Biochemist: A single tyrosine is the only aromatic residue at this largely helical site on a DUF86 domain-containing protein from Nostoc. The binder is an antibody Fv, with chains HC and LC numbered sequentially.

Target: MTNPEDTMYSLKAEASLQEREIESQLQLAKQLTTQHPELALLYSWSLVEATLRLIAQKEELSLERFDPRYLVKKLAIEGVISKSEYQLLMNALPLRNSIAHGFKTTQITQNSVYELIELTEQLLRSLHTADEAD

Starting binder: VH: QVQLVQSGSELKKPGASVRISCKASGYSIKFGYSNWVRQAPGQGLEWMGWILAREGKRTYAQAFTGRFVFSLDTSVNTAYLQINSLEAGDTAVYYCARSLHFSPNYLDYWGQGTLVTVSS VL: QSALTQPPSASGSPGQSVTISCTGTSSDIGGYDGVSWYQQHPGSAPKLIIYEVSKRASGVPDRFSGSKSGNTASLTVSGLQAEDEADYYCSSGASGDRIVFGGGTKLTVL

Structure prediction before any mutation:
């Protein structure tokens, strides 16, 4: 997992490994979506939440609470996410909570899962684009 | 803590170009809109448009769809307005202003303004 | 063309209240939940004072208040002070992913 070369860049390298891990897991979430949309929703939520926490860490935003509702509201206030992205996340959170508690739901569509995946990809790109001119 | 600092005043001849910079500190320009607002001498505020770094999207108000170009350099946290083929009617103060991605429709921090004077 | 109509001037004596109107249409003020007001002193950049119709920006005294009814927004400055003499602009989101400004109101403190 770690080697001597990585020690010189440990903080940057560690963040890059987390980002690449999320990217690879997004591909797995896409594969799950057609056959296992409830599992794919849970997984996609975990990936978007991890990405939001990485952004908060990189931008040195203090997170006073751990709950996902606070996280989403905090990042909306800080301007990380748009109003439509906020609404998408706030619509998905109750569905994720229902599945996590073992309740059946018929409200999950493949499109709603793909929307979470696409948002996660967009947010990951924002972590990489700090130094480029438009 | 949030601050927008613009480049200095410019005196130009018709037909020239000008590039105005707007350097931000205390926040990252990739998390919001960089807005441009024009104010001709003795006149009101005109919204020229905005650029959003995260999505690479530019919107220009109709009057500004030709000779005006918005750009960003996130590596130096700076927004730019370029005005090409300057006309005497471009004489104005140009402001940059921030709005957040979540709430784009109000401008919470403004640069000090850059006076561009176009005369023969 | 200005999309929002403001009176060109308003005035009041120290300690009085003044209300500045801002009238638009259903495609801006009437259709959007965010009206903002800006104060501009001579030689200075505009400063946000009211956002989302009635919320005061940080550091703005509570004598500034905003409201909206239909297509008309209002800024009220109560307890007028000499430093309130400035130009005031309303603004709204508008259809087509745009912002529009009012023409501005010069507030004079007598």
């Amino acid at each position: 997992m770690t080697n001597p070369e990585d020690t010189m860049y440990s903080l940057k390298a560690e963040a890059s490994l987390q980002e690449r891990e999320i990217e690879s897991q997004l591909q797995l979430a896409k594969q799950l979506t057609t056959q296992h949309p409830e599992l794919a929703l849970l997984y996609s939520w975990s990936l978007v939440e991890a990405t939001l926490r990485l952004i908060a860490q990189k931008e040195e935003l203090s997170l006073e609470r751990f709950d996902p509702r606070y996280l989403v509201k905090k990042l909306a206030i800080e301007g990380v996410i748009s109003k439509s992205e906020y609404q998408l996340l706030m619509n998905a959170l109750p569905l994720r909570n229902s599945i996590a508690h073992g309740f059946k739901t018929t409200q999950i569509t493949q499109n709603s899962v793909y929307e979470l995946i696409e948002l996660t990809e967009q947010l990951l790109r924002s972590l990489h684009t700090a130094d480029e001119a438009d | 803590q949030v601050q927008l600092v613009q480049s200095g005043s410019e005196l130009k001849k018709p037909g020239a170009s000008v590039r105005i910079s707007c350097k931000a500190s205390g926040y990252s320009i990739k998390f919001g809109y960089s807005n441009w607002v024009r104010q001709a001498p003795g006149q009101g505020l005109e919204w020229m448009g905005w650029i959003l770094a995260r999505e690479g999207k530019r919107t220009y108000a109709q009057a500004f769809t030709g000779r005006f170009v918005f750009s960003l350099d996130t590596s130096v946290n700076t927004a730019y307005l370029q005005i090409n083929s300057l006309e005497a009617g471009d004489t104005a103060v140009y402001y940059c202003a921030r709005s957040l991605h979540f709430s784009p429709n109000y401008l919470d921090y403004w640069g000090q303004g850059t006076l561009v004077t176009v005369s023969s | 063309q200005s999309a929002l109509t403001q009176p060109p001037s308003a005035s009041g004596s120290p300690g009085q209240s003044v209300t500045i109107s801002c009238t638009g249409t259903s495609s801006d003020i009437g259709g959007y939940d965010g009206v903002s007001w800006y104060q501009q002193h001579p030689g200075s950049a505009p400063k946000l004072i009211i956002y989302e119709v009635s919320k005061r920006a940080s550091g703005v005294p509570d004598r500034f208040s905003g409201s909206k009814s239909g297509n008309t927004a209002s800024l009220t400055v109560s307890g007028l002070q000499a430093e309130d003499e400035a130009d005031y602009y309303c603004s709204s989101g508008a259809s087509g992913d745009r912002i529009v400004f009012g023409g501005g109101t010069k507030l004079t403190v007598l």

How do they meet?

Structural biologist: That tyrosine, target Y86, lies against HC F102, while HC F31 covers target I55, E59 and V80. Salt bridges join HC K30, R54 and R58 to target E59, E85 and D134, respectively, and LC D33 to target K83. All structures and outcomes here are model predictions, so experiments might disagree.

Biochemist: The opening round swaps HC L to K at position 100 and H to L at 101, in CDR-H3. L100 touches target G79, and H101 touches target I81 and S82. Should I expect better or worse binding?

Structural biologist: Worse, by prediction. The complex has no reliable placement, so contacts cannot say which swap is responsible. The starting design remains the baseline.

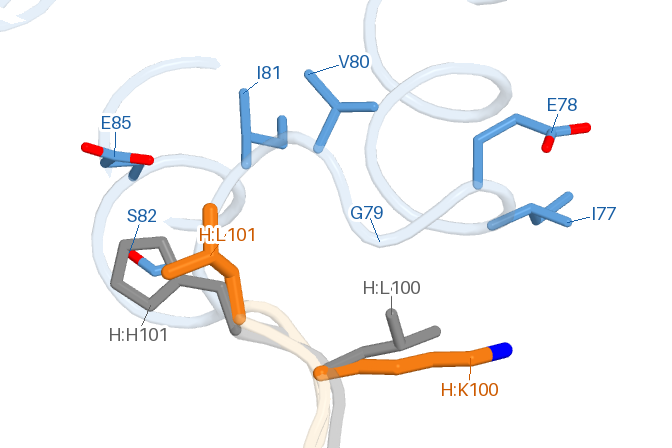
HC L100K and H101L near target G79, I81 and S82, with old side chains gray, new ones orange and target residues blue. The close-ups each come from a single predicted structure, whose polar contacts are dashed; only those that persist from model to model count as bonds in the text.

Biochemist: Next, in CDR-H1, come HC K to I at 30 and G to R at 32. K30 pairs with target E59 and hydrogen-bonds to the target's S126 backbone; G32 has no steady contact. How well does this bind?

Structural biologist: Probably far better, and it becomes the baseline. HC R32 takes over the E59 salt bridge and hydrogen-bonds to the target's E78 backbone, while HC I30 only grazes S126. HC F31 gains contact with S126, and HC H101 and F102 form backbone hydrogen bonds with target G79 and I81, although LC D33 loses its salt bridge. I infer that an arginine gripping both side chain and backbone helps seat the loops, but neither swap is isolated.

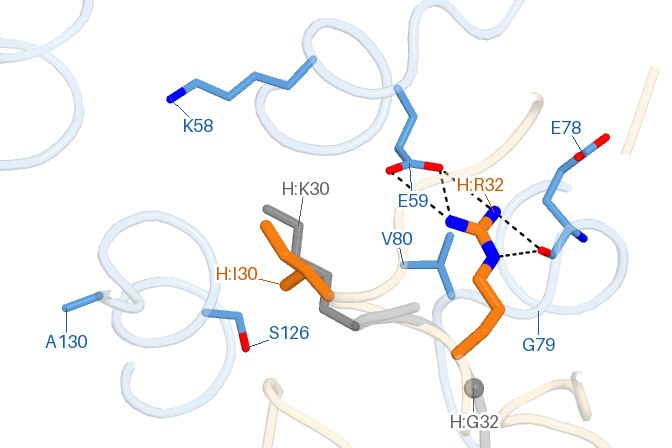
HC K30I and G32R near target E59, E78 and S126.

Biochemist: How would binding shift with HC F to Y at 31 and R to K at 32? F31 rests against target I55, E59, V80 and S126, and R32 holds target E59 and E78.

Structural biologist: It would likely weaken greatly. HC K32 keeps the E78 bond but misses the salt bridge, HC Y31 loses S126, and HC H101 loses its bond to target G79. Lysine may be too short to span both partners, and the added hydroxyl may suit the greasy patch poorly.

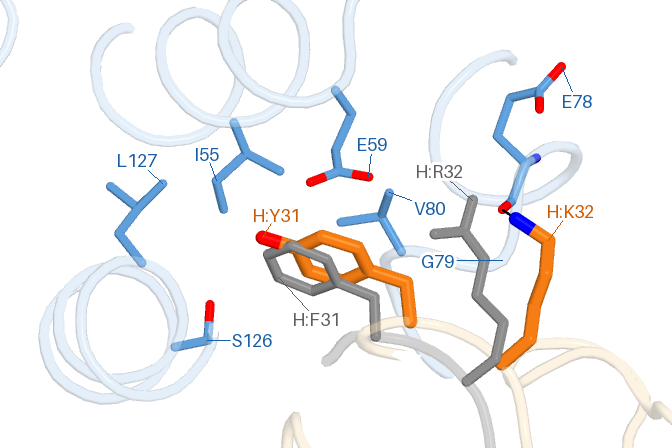
HC F31Y and R32K near target I55, E59, E78 and V80.

Biochemist: Rate HC R to K at 58 with F to E at 102. R58 pairs with target D134; F102 touches target A76, K83 and Y86 and bonds to the I81 backbone.

Structural biologist: Very harmful, most likely. No dependable complex emerges. Putting a charge where a ring is sheltered could be costly, though the lysine may contribute.

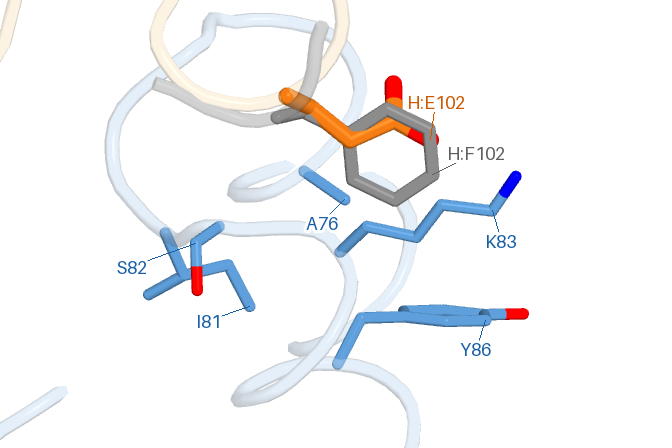
HC F102E near target A76, K83 and Y86.

Biochemist: Would you order HC R to A at 32 with R to K at 54? R32 bridges target E59 and E78; R54, in CDR-H2, pairs with target E85 and contacts S126.

Structural biologist: No, predicted binding drops sharply, and the binder's position is uncertain. Alanine cannot form a salt bridge, and lysine offers fewer hydrogen bonds than arginine, so both sites may suffer.

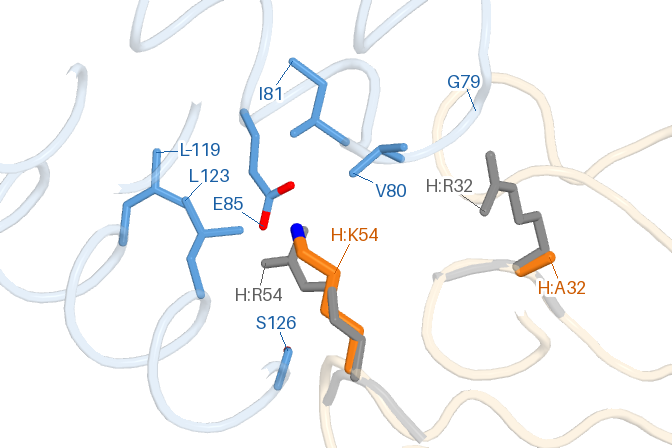
HC R54K and R32A, overlaid on the earlier pose, near target V80, E85 and S126.

Biochemist: How does it bind after HC F to M at 31 and R to M at 32, replacing the ring on target I55 and V80 and the partner of target E59?

Structural biologist: Probably much less well, with no trustworthy arrangement. Methionine is long and flexible, but supplies neither a flat face nor a charge, which may be what these positions need.

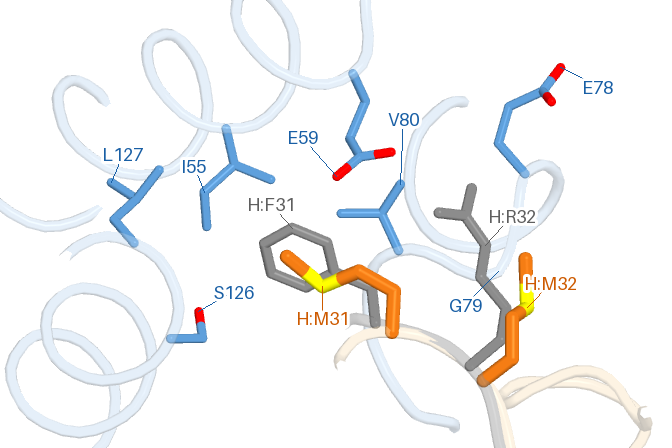
HC F31M and R32M near target I55, E59 and V80.

Biochemist: What shift follows HC R to I at 32 and A to G at 53? R32 holds target E59 and E78, while A53 just brushes target T129.

Structural biologist: Binding would likely fall a long way. The docking is unresolved, but isoleucine cannot replace arginine's polar bonds, and glycine might loosen CDR-H2.

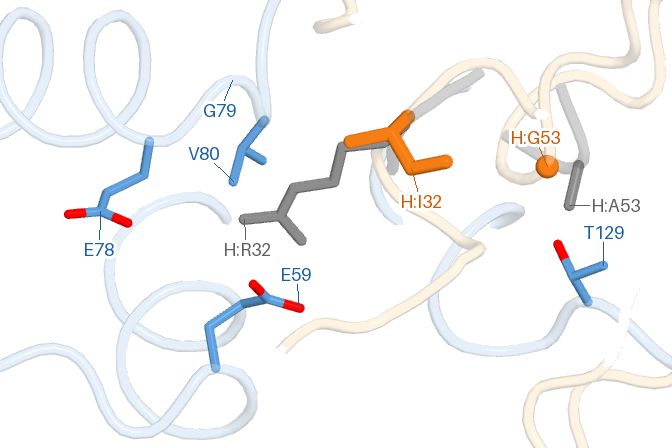
HC R32I and A53G, overlaid on the earlier pose, near target E59, E78 and T129.

Biochemist: How do you rate HC F to I at 31 with R to L at 54? F31 covers target I55 and V80, and R54 reaches target E85 and S126.

Structural biologist: Most likely very damaging, again without a credible binding geometry. Leucine cannot pair with E85, and isoleucine may fill the ring's space badly.

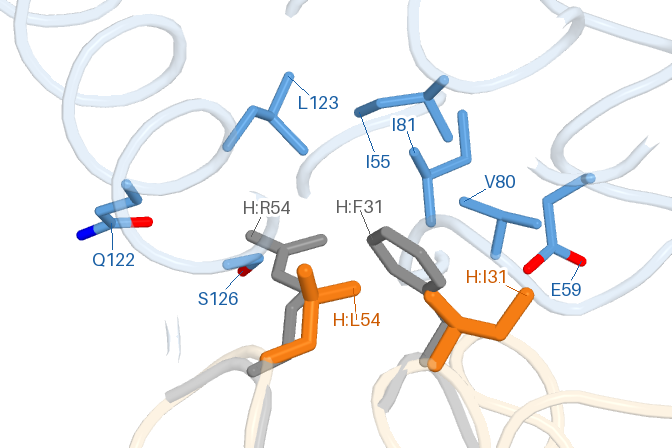
HC F31I and R54L, overlaid on the earlier pose, near target I55, V80 and S126.

Biochemist: Is HC R to L at 32 with L to N at 100 better or worse than the baseline? R32 engages target E59 and E78; L100 touches target G79.

Structural biologist: Worse in the prediction. HC L32 only skims target E78, G79 and V80. HC N100 still meets G79, and HC F102 adds target S82. The lost polar bonds at 32 seem the likelier cause.

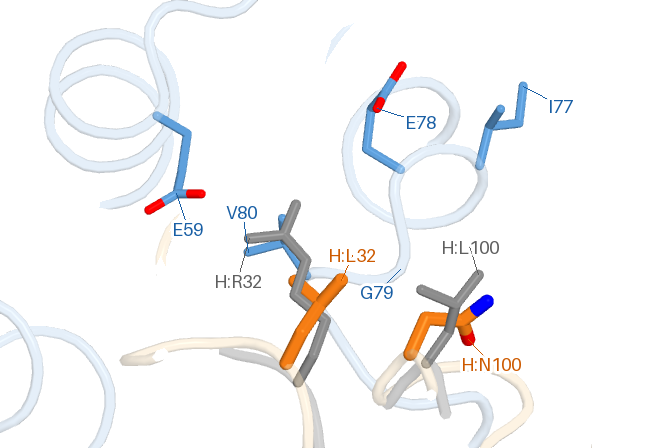
HC R32L and L100N near target E59, E78 and G79.

Biochemist: How well does it bind with HC R to Y at 58 and H to D at 101? R58 pairs with target D134; H101 bonds to the target's G79 and V80 backbone and touches I81 and S82.

Structural biologist: Probably far less well, and the model cannot place it securely. Tyrosine gives up a salt bridge, and aspartate may be repelled by backbone carbonyls and nearby target E85.

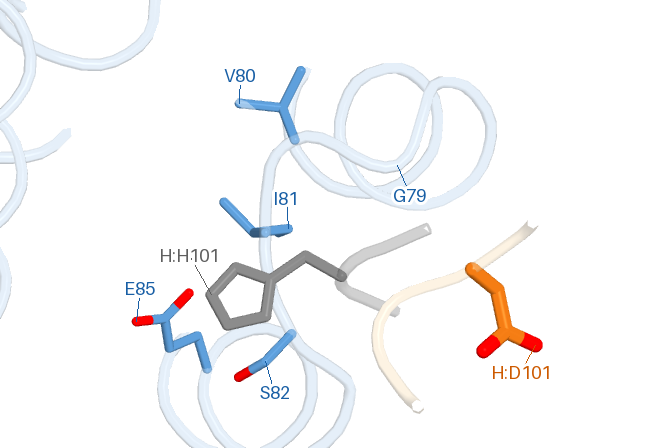
HC H101D, overlaid on the earlier pose, near target G79, V80, S82 and E85.

Biochemist: Where does binding go with HC R to Y at 32 and F to I at 102? R32 grips target E59 and E78; F102 meets target A76, K83 and Y86.

Structural biologist: Likely steeply down, with no convincing fit to inspect. Losing the charge at 32 or the broad ring at 102 could account for it.

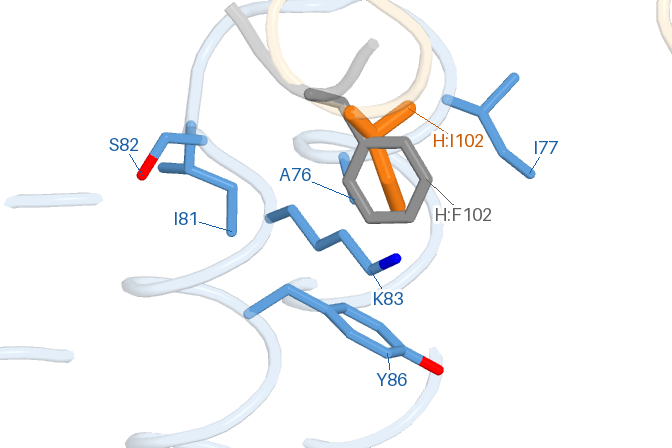
HC F102I near target A76, K83 and Y86.

Biochemist: Rate HC S to R at 28 with L to N at 100. S28 scarcely reaches target E59, and L100 sits against target G79.

Structural biologist: Beneficial, most likely, and both swaps enter the baseline. HC R28 lies along target K58 and E59 and forms a salt bridge with D134. HC N100 keeps the G79 contact, and HC I30 gains target T129. The arginine's reach to another acid is a plausible explanation, though asparagine's share is unknown.

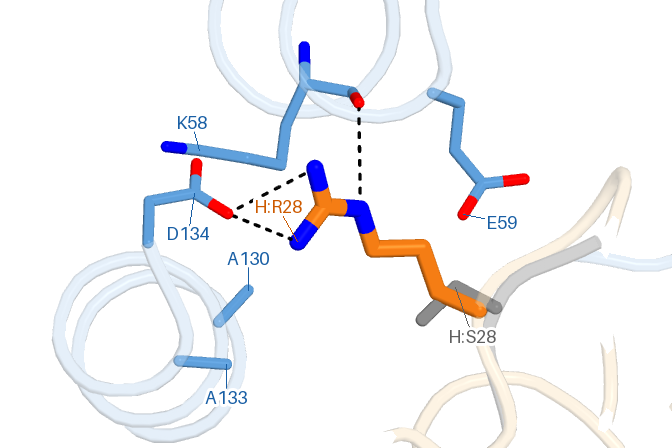
HC S28R near target K58, E59 and D134.

Biochemist: Is HC I to Y at 30 with H to Q at 101 worth ordering? I30 touches target S126 and T129; H101 follows the target from G79 to S82.

Structural biologist: No, computed binding drops. HC Y30 adds hydrogen bonds to target T129 and the S126 backbone and reaches A130. HC Q101 keeps the bonds to the target backbone but loses I81, and HC R28 loses target K58. Those losses may outweigh the new bonds, but the contacts don't settle it.

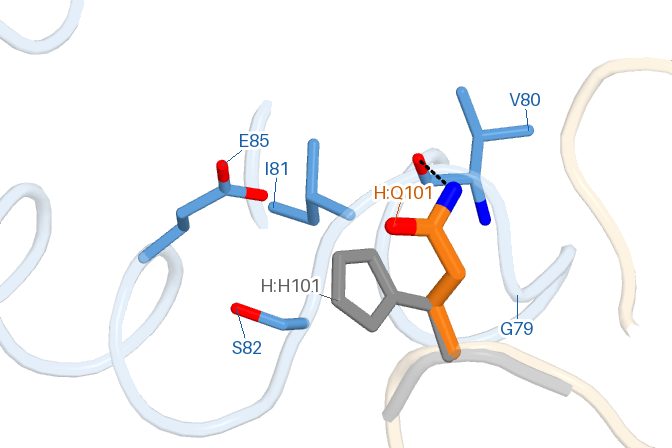
HC H101Q near target G79, V80, I81 and S82.

Biochemist: How does it bind after HC E to M at 55 and N to Y at 105? E55 sits close to target E85, and N105 has no steady contact.

Structural biologist: Probably better, so both carry forward. HC M55 lightly touches target E85 and Q122, and HC R54 gains a hydrogen bond to Q122. HC F31 loses target E59, and HC H101 its bond to target V80. Relief of repulsion between the glutamates may help. HC Y105 still makes no lasting contact, so its role is unexplained.

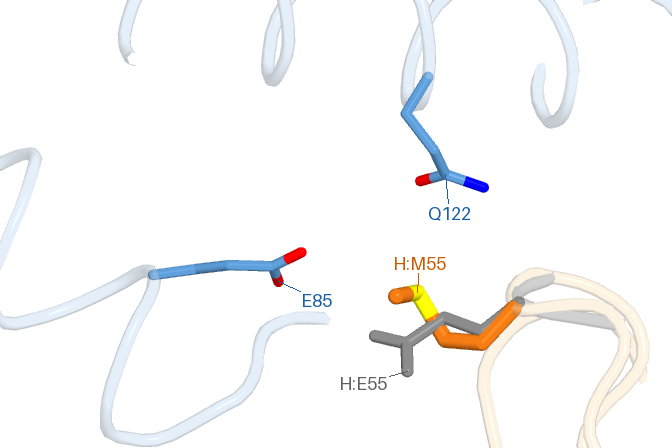
HC E55M near target E85 and Q122.

Biochemist: How would binding respond to HC R to F at 28 and R to S at 54? R28 holds target E59 and D134; R54 engages target V80, E85, Q122 and S126.

Structural biologist: It would likely weaken a great deal. HC F28 lies against target E59 and E60, and HC S54 hardly reaches S126. HC F31 and H101 regain contacts, but these apparently cannot offset the lost salt bridges and hydrogen bonds.

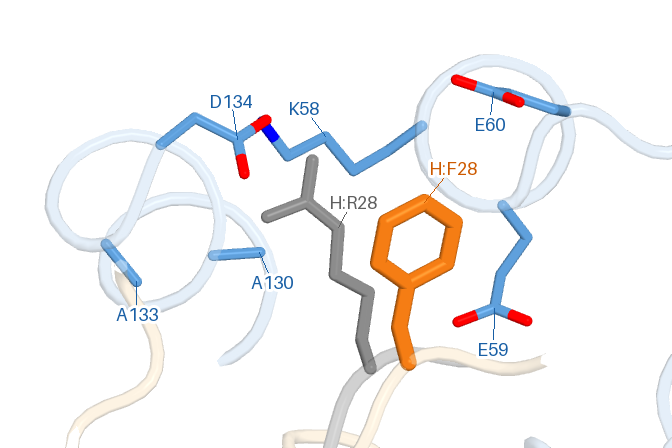
HC R28F near target E59, E60 and D134.

Biochemist: Your rating for HC R to S at 54 with F to I at 102? R54 has that network around target E85, and F102 meets target A76, K83 and Y86.

Structural biologist: Severely harmful, most likely. No well-defined complex results. Both replacements are smaller and presumably fall short of their partners.

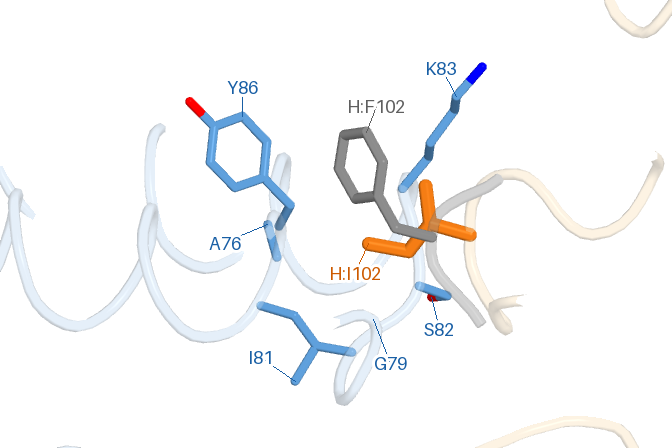
HC F102I, overlaid on the earlier pose, near target A76, K83 and Y86.

Biochemist: Better or worse with HC R to I at 28 and F to I at 102? R28 contacts target E59 and D134, and F102 spans target A76, K83 and Y86.

Structural biologist: Far worse, as modelled, and the binder shifts. HC I28 touches target K58 and E59 but lacks the D134 salt bridge. HC I102 retains only A76, and HC H101 loses its bond to target G79. Despite new contacts elsewhere, hydrophobicity alone seems unable to replace charge and ring shape.

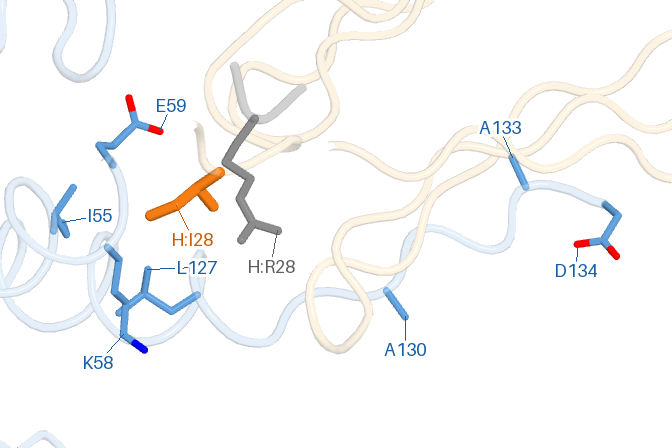
HC R28I near target K58, E59 and D134.

Biochemist: Which design comes out best?

Structural biologist: The one with HC R28, I30, R32, M55, N100 and Y105. It is predicted to bind far better than the start, with a confidently modelled interface.

Its sequence: VH: QVQLVQSGSELKKPGASVRISCKASGYRIIFRYSNWVRQAPGQGLEWMGWILARMGKRTYAQAFTGRFVFSLDTSVNTAYLQINSLEAGDTAVYYCARSNHFSPYYLDYWGQGTLVTVSS VL: QSALTQPPSASGSPGQSVTISCTGTSSDIGGYDGVSWYQQHPGSAPKLIIYEVSKRASGVPDRFSGSKSGNTASLTVSGLQAEDEADYYCSSGASGDRIVFGGGTKLTVL

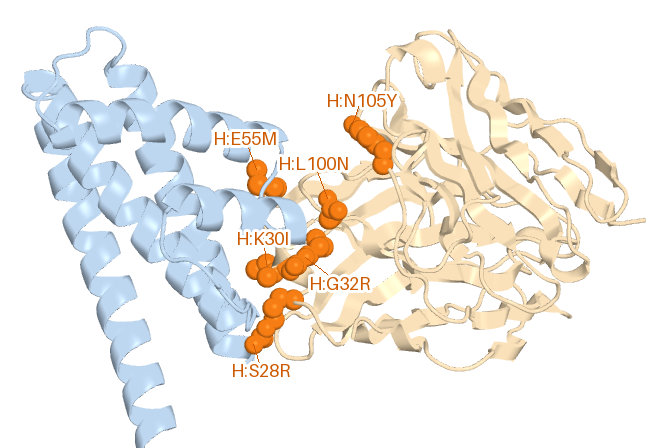
The whole final complex, target pale blue and binder pale orange, with changed side chains as orange spheres.

Biochemist: So what does this target want?

Structural biologist: The predictions favor HC arginines at 28, 32 and 54, facing target D134, E59 and E85, with the latter two arginines also bonding to the target's backbone. They favor phenylalanine at HC 31, over target I55 and V80, and at HC 102, against target A76, K83 and Y86. Histidine at HC 101 follows the target's G79 to S82 loop, and isoleucine at HC 30 suits target S126 and T129.

Since swaps come in pairs, individual preferences are inferences. Still, the predictions argue against acids near target E85, against trading the arginines at HC 32 and 54 for lysine or any of the three for neutral residues, and against replacing either phenylalanine ring with an aliphatic side chain.